# A minibinder against a polymerase beta nucleotidyltransferase domain

The target was a polymerase beta nucleotidyltransferase domain-containing protein from unclassified Ignavibacteria.

Target sequence: MNEIGKLKLKITKVLESREDLVFAYLFGSRVKDCIRFGSDLDLALYFKTDPDILEIGGLVTQLELTVDIKIDIIKLNELPIQNPVLAYNILSEGILLFCKDITLANNYKKETLVGYFDFQPMHEKFNKRFLERLTTNNFAR

Starting minibinder: SKAVKKVIDEFESSKKKLKKMIKKLKKAAAKGDSEAKIKLLILAYQFKALVRQFRKQLQIVKEAQ

Predicted complex (target, then binder):
Amino acid sequence: MNEIGKLKLKITKVLESREDLVFAYLFGSRVKDCIRFGSDLDLALYFKTDPDILEIGGLVTQLELTVDIKIDIIKLNELPIQNPVLAYNILSEGILLFCKDITLANNYKKETLVGYFDFQPMHEKFNKRFLERLTTNNFAR
Amino acid sequence: SKAVKKVIDEFESSKKKLKKMIKKLKKAAAKGDSEAKIKLLILAYQFKALVRQFRKQLQIVKEAQ
Repeated sequence: MNEIGKLKLKITKVLESREDLVFAYLFGSRVKDCIRFGSDLDLALYFKTDPDILEIGGLVTQLELTVDIKIDIIKLNELPIQNPVLAYNILSEGILLFCKDITLANNYKKETLVGYFDFQPMHEKFNKRFLERLTTNNFAR
Repeated sequence: SKAVKKVIDEFESSKKKLKKMIKKLKKAAAKGDSEAKIKLLILAYQFKALVRQFRKQLQIVKEAQ
């Protein structure tokens, strides 16, 4: 993982140095495509203060001029409400680049799970029944 | 729909702000300000990034509806 690892370190260094970012994920299958085929790199970022799209555009510009790769930014701050499935997928499949506040990140994971299960009633219903069955069987043994 | 309208409204507001900045820098660049010319190139790039981010955010919100 020399080329991908070097890219991750360079991006992480730029992002982690910013005071307005709390944690960040690298997301999507495009990491490999970005290096080999020129696909966009997806970054999922949690900000201290929710930025507007002009501020996000400025960050994209800074990153692309620094690393010379097309960057798409996914703002995590309201994502559990806006698109709970995407928020869950980012946390489940993404690569954590850095985290400055583990308590805030853990609370975000909880909010994402709540949003995901509220959006997916069948999935919530299945998990609830499954947990109840396991708990009952454990006690009966 | 509310989430889509919010994304569109934020984009239009940001676009207006950026056009104002570009207009001001164009005046300075026309007078020979070389720093304004460099900033203009950066803002032109930022405008393309803004449009790309708008499309991404719109897709994210629409996918959830």

All structures and effects on binding described here were computational predictions, and none was measured.

## The two binder helices

In round 1, replacing Glu10 with Ile and Ser14 with Tyr, both in the binder's first helix, rendered it far less potent in the prediction. Glu10 had rested against the target's Asp52 and Ile53, hydrogen-bonding to the Ile53 backbone, while Ser14 lay against the target's Leu54. The variant had no reliable pose, so the loss of a polar group and the added bulk were only possible causes.

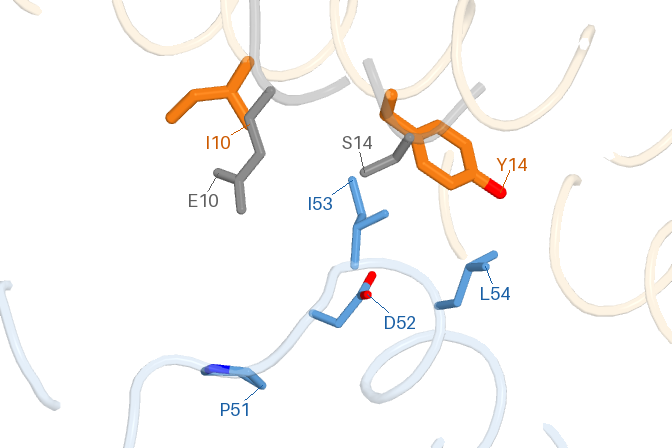
Glu10 to Ile and Ser14 to Tyr beside the target's Asp52, Ile53 and Leu54, with old side chains gray, new ones orange and target residues blue. Each close-up shows one of several predicted models, with close polar atoms joined by dashes; some don't hold up in repeat predictions, and the text doesn't count them.

Round 2 evaluated Phe11 to Met in the first helix and Gln46 to Arg in the second. This binder was predicted to bind far more weakly than the working design. Binder position 11 only grazed the target's Ile53 either way. Arg46 kept the glutamine's hydrogen bond to the target's Leu54 backbone and its packing on Gly58, but traded Gly57 for Leu54. Such modest shifts did not explain the drop.

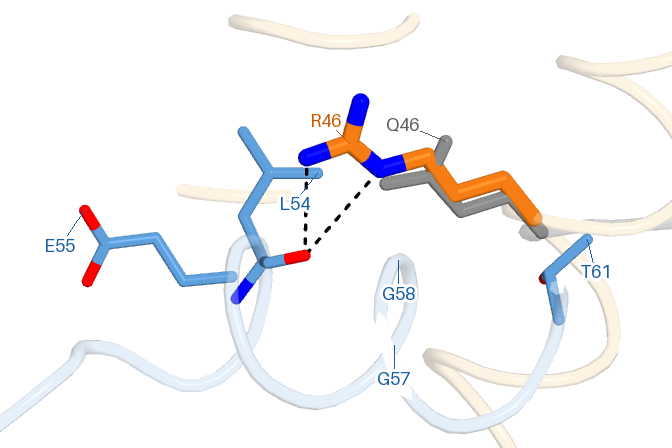
Gln46 to Arg, with the target's Leu54, Gly57 and Gly58.

With round 3's Leu50 to Lys and Ile60 to Lys, both in the second helix, predicted binding got much worse. Leu50 had covered the target's Ile53 and Leu54, and Ile60 its Ile74, Asn83 and Leu86. No convincing pose emerged, plausibly because burying charge against these largely hydrophobic patches was costly.

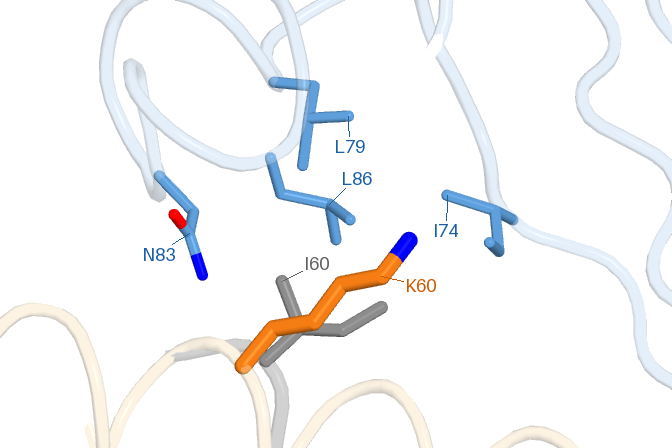
Ile60 to Lys, laid onto the earlier design's pose, with the target's Ile74, Asn83 and Leu86.

Round 4's Ser14 to Lys and Phe54 to Trp, one in each helix, made the modelled binder far less potent. The serine had sat against the target's Leu54 and the phenylalanine had brushed its Ile53. Both replacements were larger and may have crowded that patch, though the complex was too uncertain to tell.

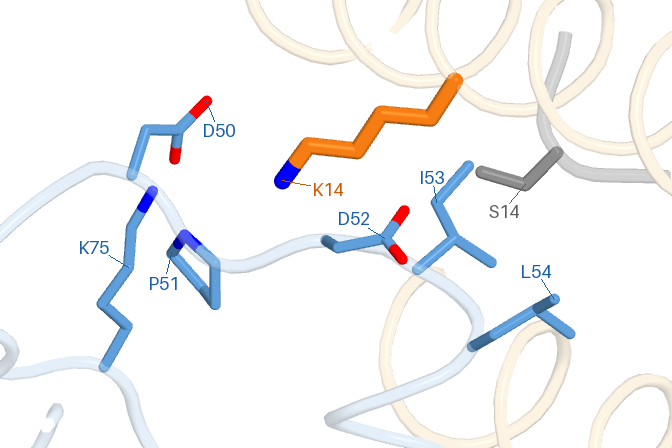
Ser14 to Lys, with the target's Asp52, Ile53 and Leu54.

## Along the second helix

Round 5 tested Ala64 to Gly, near the binder's C-terminus, and the result was predicted to bind more strongly. The alanine had packed on the target's Asn83, whereas glycine only skimmed Gln82, Asn83 and Phe119. The binder's Glu10 also lost its hold on the target's Ile53. The contacts offered no clear reason for the gain, though glycine may have let the helix end relax. The replacement was carried forward.

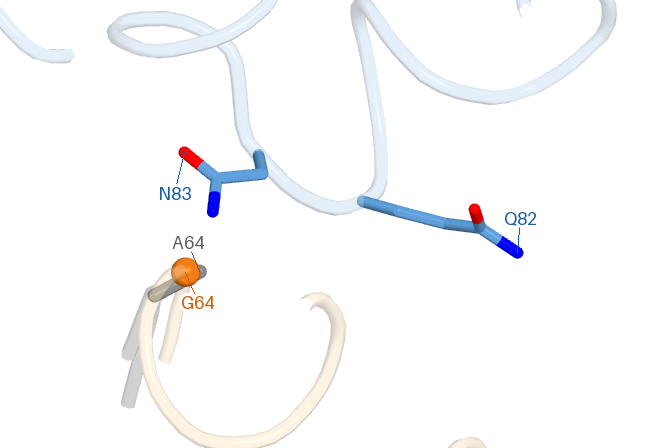
Ala64 to Gly, with the target's Gln82 and Asn83.

With Phe11 to Tyr and Gln53 to Val in round 6, computed binding got better, and both were kept. Tyr11 stayed at the margin of the target's Ile53. In the middle of the second helix, Gln53 had reached the target's Ile53, Ile56, Val60 and Ile73, hydrogen-bonding to the Ile73 backbone. Valine packed only on Ile53 and Ile56, but a compact hydrocarbon may have suited that greasy surface. The binder's Glu10 regained the target's Ile53, while its Lys56 lost a salt bridge to the target's Asp42.

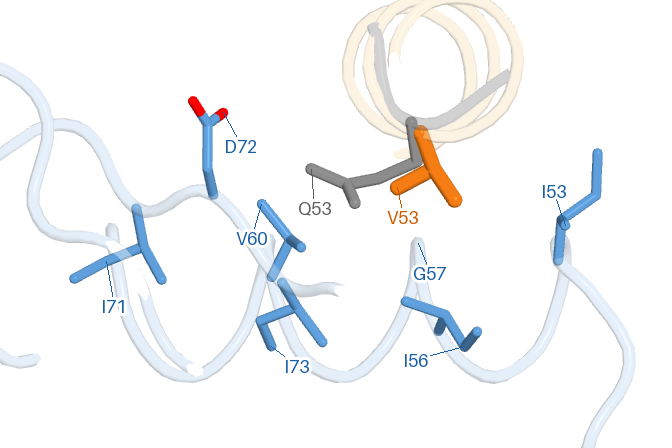
Gln53 to Val, with the target's Ile53, Ile56, Val60 and Ile73.

Round 7's Tyr45 to Leu and Phe47 to Lys, earlier in the second helix, rendered the binder more potent by prediction, and both entered the working design. Leucine gave up the tyrosine's packing and hydrogen bond with the target's Glu64 but stayed on Thr61 and Leu65. Binder position 47 had no lasting target contact before or after. The binder's Gln46 and Leu50 gained packing on the target's Leu54, suggesting that the helix sat more snugly.

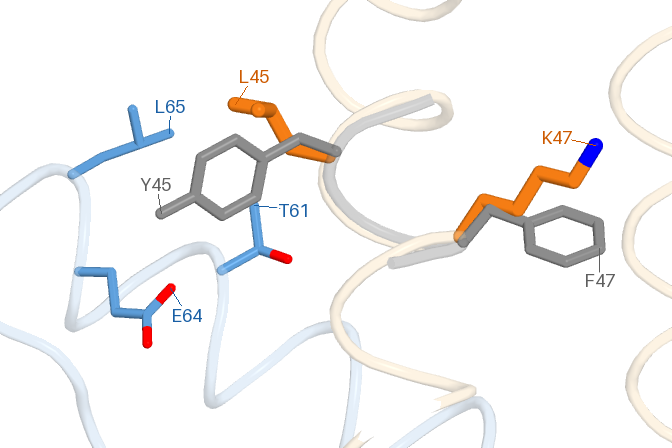
Tyr45 to Leu and Phe47 to Lys, with the target's Thr61, Glu64 and Leu65.

## Around the target's Asp52, Ile53 and Leu54

Round 8 evaluated Lys17 to Arg and Leu18 to Val in the first helix. The variant was expected to bind about as strongly as the working design and was not adopted. Arginine preserved the lysine's salt bridge to the target's Asp52, and both positions still packed on the target's Leu54, as such conservative replacements might allow.

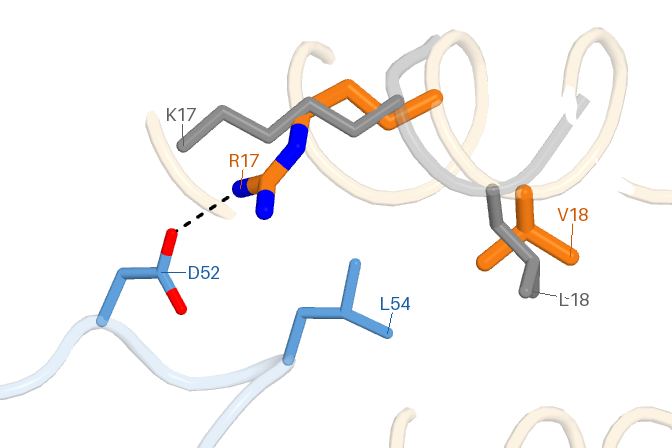
Lys17 to Arg and Leu18 to Val, with the target's Asp52 and Leu54.

With round 9's Ile42 to Ala and Val53 to Glu in the second helix, predicted binding got much worse. Binder position 42 scarcely reached the target's Thr61 in either form. Glu53 stayed on the target's Ile56 but left Ile53 for Val60, bringing its charge close to Asp72. The binder's Glu10 and Tyr11 also lost contacts with the target's Ile53. An acid on a hydrophobic surface, beside another acid, seemed the likelier culprit, even though the binder's Lys56 gained a salt bridge to that aspartate.

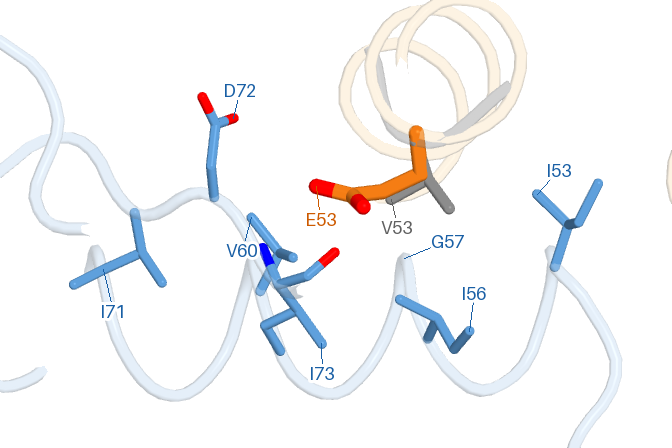
Val53 to Glu, with the target's Ile53, Ile56, Val60 and Asp72.

In round 10, Lys17 to Arg alone left the binder's predicted potency essentially unchanged, and lysine stayed. Either side chain paired with the target's Asp52 and lay on its Leu54, so either long, positive residue appeared to serve.

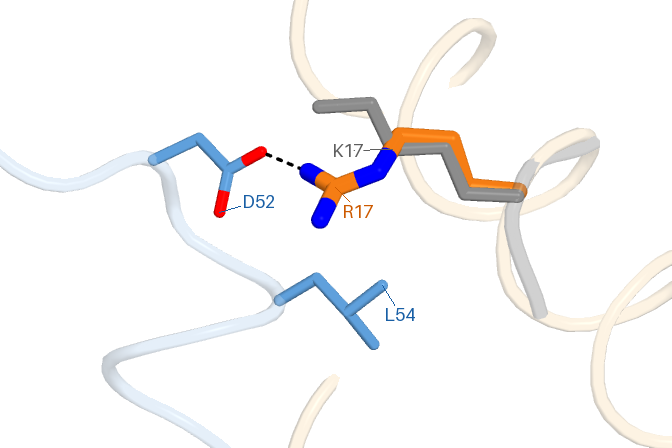
Lys17 to Arg, with the target's Asp52 and Leu54.

Round 11 combined Ser14 to Phe, Gln46 to Phe and Lys56 to Arg, giving a binder predicted to bind far more weakly. Phe14 spread from the target's Leu54 onto Asp52 and Ile53, while the binder's Lys17 and Leu18 lost Leu54 and the Lys17 salt bridge broke. The ring may have wedged the first helix away. Phe46 still covered the target's Leu54, Gly57 and Gly58 but lacked the hydrogen bonds to Leu54 and Thr61. Arg56 stayed on the target's Ile74 and added salt bridges to Asp42 and Asp72, which evidently did not compensate.

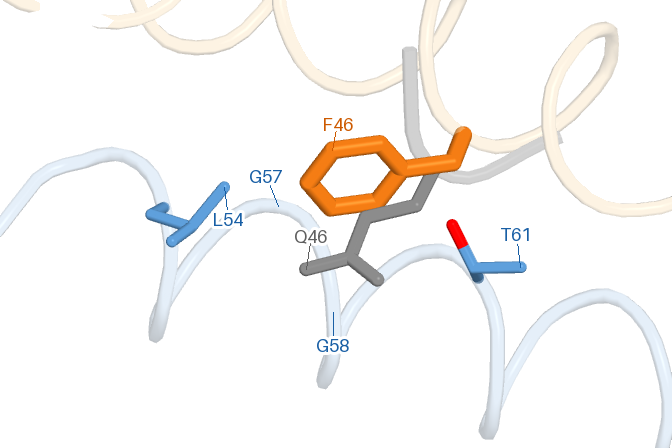
Gln46 to Phe, with the target's Leu54, Gly57, Gly58 and Thr61.

## The binder's C-terminal end and the central patch

When round 12 brought Ser14 to Asn, Phe54 to Ala and Gly64 to Leu, modelled binding got much worse. Asn14 still lay on the target's Leu54, but Ala54 hardly reached the target's Ile53, on which the phenylalanine had by then settled. Leu64, like the glycine, only brushed the target's Asn83. The binder's Leu50 lost the target's Leu54, and its Ile60 shifted from the target's Leu86 to Leu79. Thinner hydrophobic packing was a plausible cause, but no single replacement could be blamed.

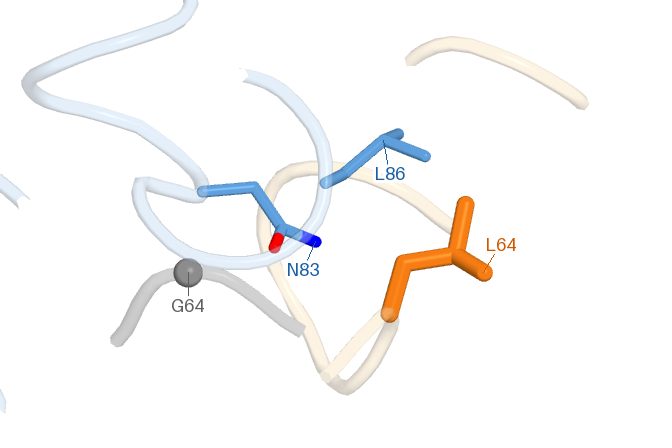
Gly64 to Leu, with the old binder laid onto the new pose, beside the target's Asn83 and Leu86.

Round 13's Leu50 to Met, Ile60 to Gln and Gln65 to Tyr made the binder neither more nor less potent in the prediction, and none was kept. Methionine covered the target's Ile53 and Leu54 as leucine had. Gln60 stopped packing on the target's Asn83 but retained the backbone hydrogen bond to it, along with packing on Ile74 and Leu86. The terminal Tyr65 lost the glutamine's faint touch on the target's Gln82. Set beside round 3, this suggested that positions 50 and 60 could accept some uncharged alternatives.

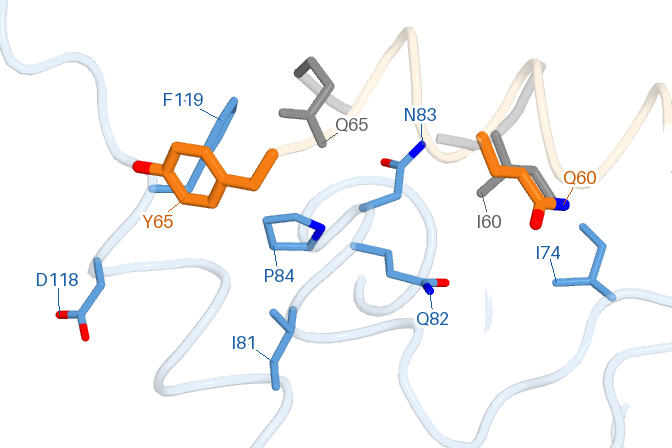
Ile60 to Gln and Gln65 to Tyr, with the target's Ile74, Gln82 and Asn83.

Round 14 evaluated Leu45 to Val and Val61 to Tyr, toward opposite ends of the second helix. This binder was predicted to bind more weakly. Val45 kept the target's Thr61 but lost Leu65, perhaps being too short. Tyr61 packed on the target's Gln82, which valine had only grazed, and hydrogen-bonded to Glu78. Meanwhile the binder's Glu10, Tyr11 and Gln46 lost contacts around the target's Ile53 and Leu54, so the gains at the edge may have come at the centre's expense.

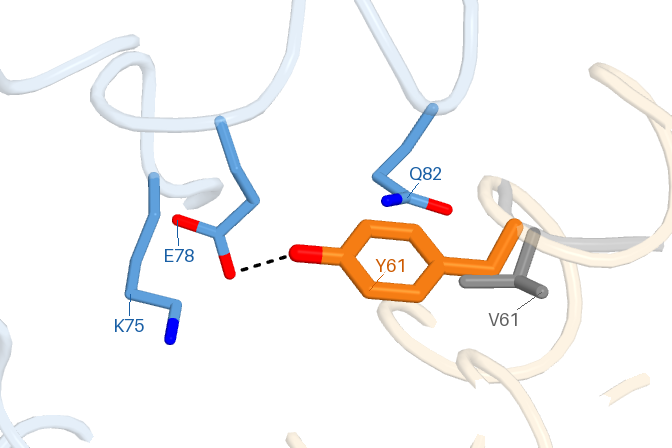
Val61 to Tyr, with the target's Glu78 and Gln82.

With Glu10 to Asp, Leu18 to Val and Leu50 to Val in round 15, computed binding got better, and all three were carried forward. Asp10 kept the glutamate's packing and its hydrogen bond to the target's Ile53 backbone, despite sitting near the like-charged Asp52. Val18 drew back from the target's Leu54, while Val50 still covered Ile53 and Leu54. The binder's Ser14 gained a hydrogen bond to the target's Leu54 backbone, and its Gln57 moved from the target's Gln82 onto Ile53. Shorter side chains may together have let the helices nestle closer.

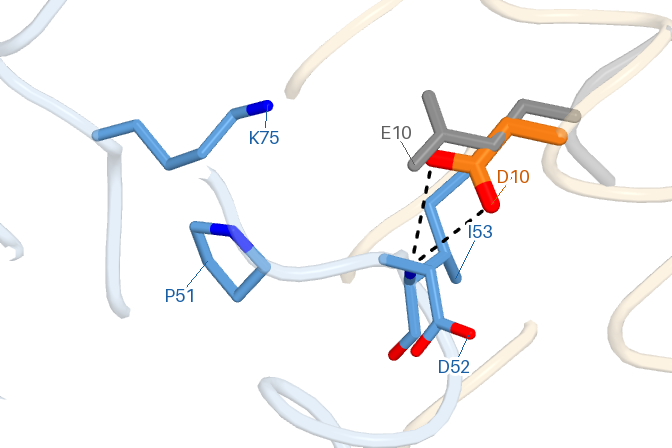
Glu10 to Asp, with the target's Asp52 and Ile53.

In round 16, Gln46 to Arg and Gln57 to Met, both in the second helix, left predicted potency about the same and were not retained. Arg46 preserved the hydrogen bonds with the target's Leu54 and Thr61, though it came off Gly57. Met57 rested on the target's Ile53 as glutamine had. Arginine was thus tolerated here, so round 2's loss may have reflected Met11 or the different surrounding sequence.

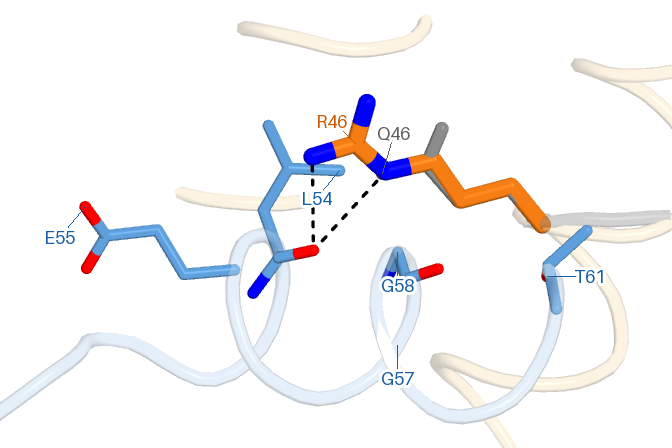
Gln46 to Arg, with the target's Leu54, Gly57, Gly58 and Thr61.

## What the target's surface asked for

The best design came from round 15. It had a confidently modelled interface and was predicted to bind far better than the starting minibinder.

Final sequence: SKAVKKVIDDYESSKKKVKKMIKKLKKAAAKGDSEAKIKLLILALQKKAVVRVFRKQLQIVKEGQ

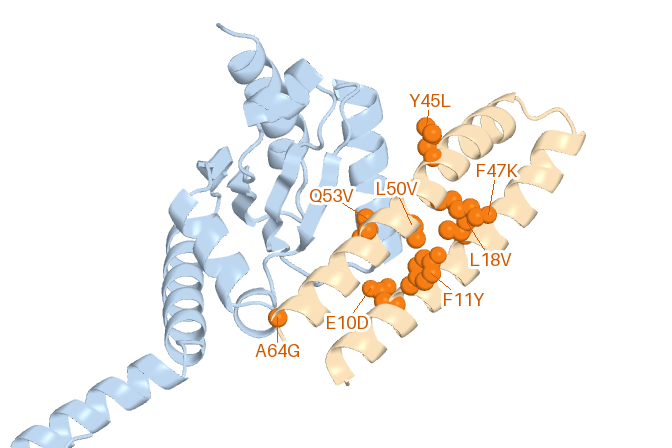
The final complex, with the target pale blue, the binder pale orange and side chains that differ from the start as orange spheres.

The predictions favored close, compact packing around the target's Ile53 and Leu54. The binder's Val50, Val53 and Phe54 supplied the hydrophobic cover, with Gln57 alongside. Asp10, Ser14 and Gln46 of the binder hydrogen-bonded to the target backbone there, and a positive residue at binder position 17 paired with the target's Asp52.

On one flank, the favored binder had leucine at 45, reaching the target's Thr61 and Leu65. Its Ala49, on the target's Gly57 and Val60, and its Arg52, bridging the target's Glu64 and Asp72, were never varied. On the other flank, the favored binder had an uncharged residue at 60, against the target's Ile74 and Leu86, and glycine at 64, the only gain traced to a single replacement.

The predictions argued against enlarging the binder's Ser14, placing charge at its positions 50, 53 or 60, exchanging its Phe54 for Trp or Ala, or shortening its Leu45. Each of those was tried only alongside other replacements, so the warnings remained inferences. Extra salt bridges or hydrogen bonds at the rim did not rescue predicted binding when contacts at the central patch were lost.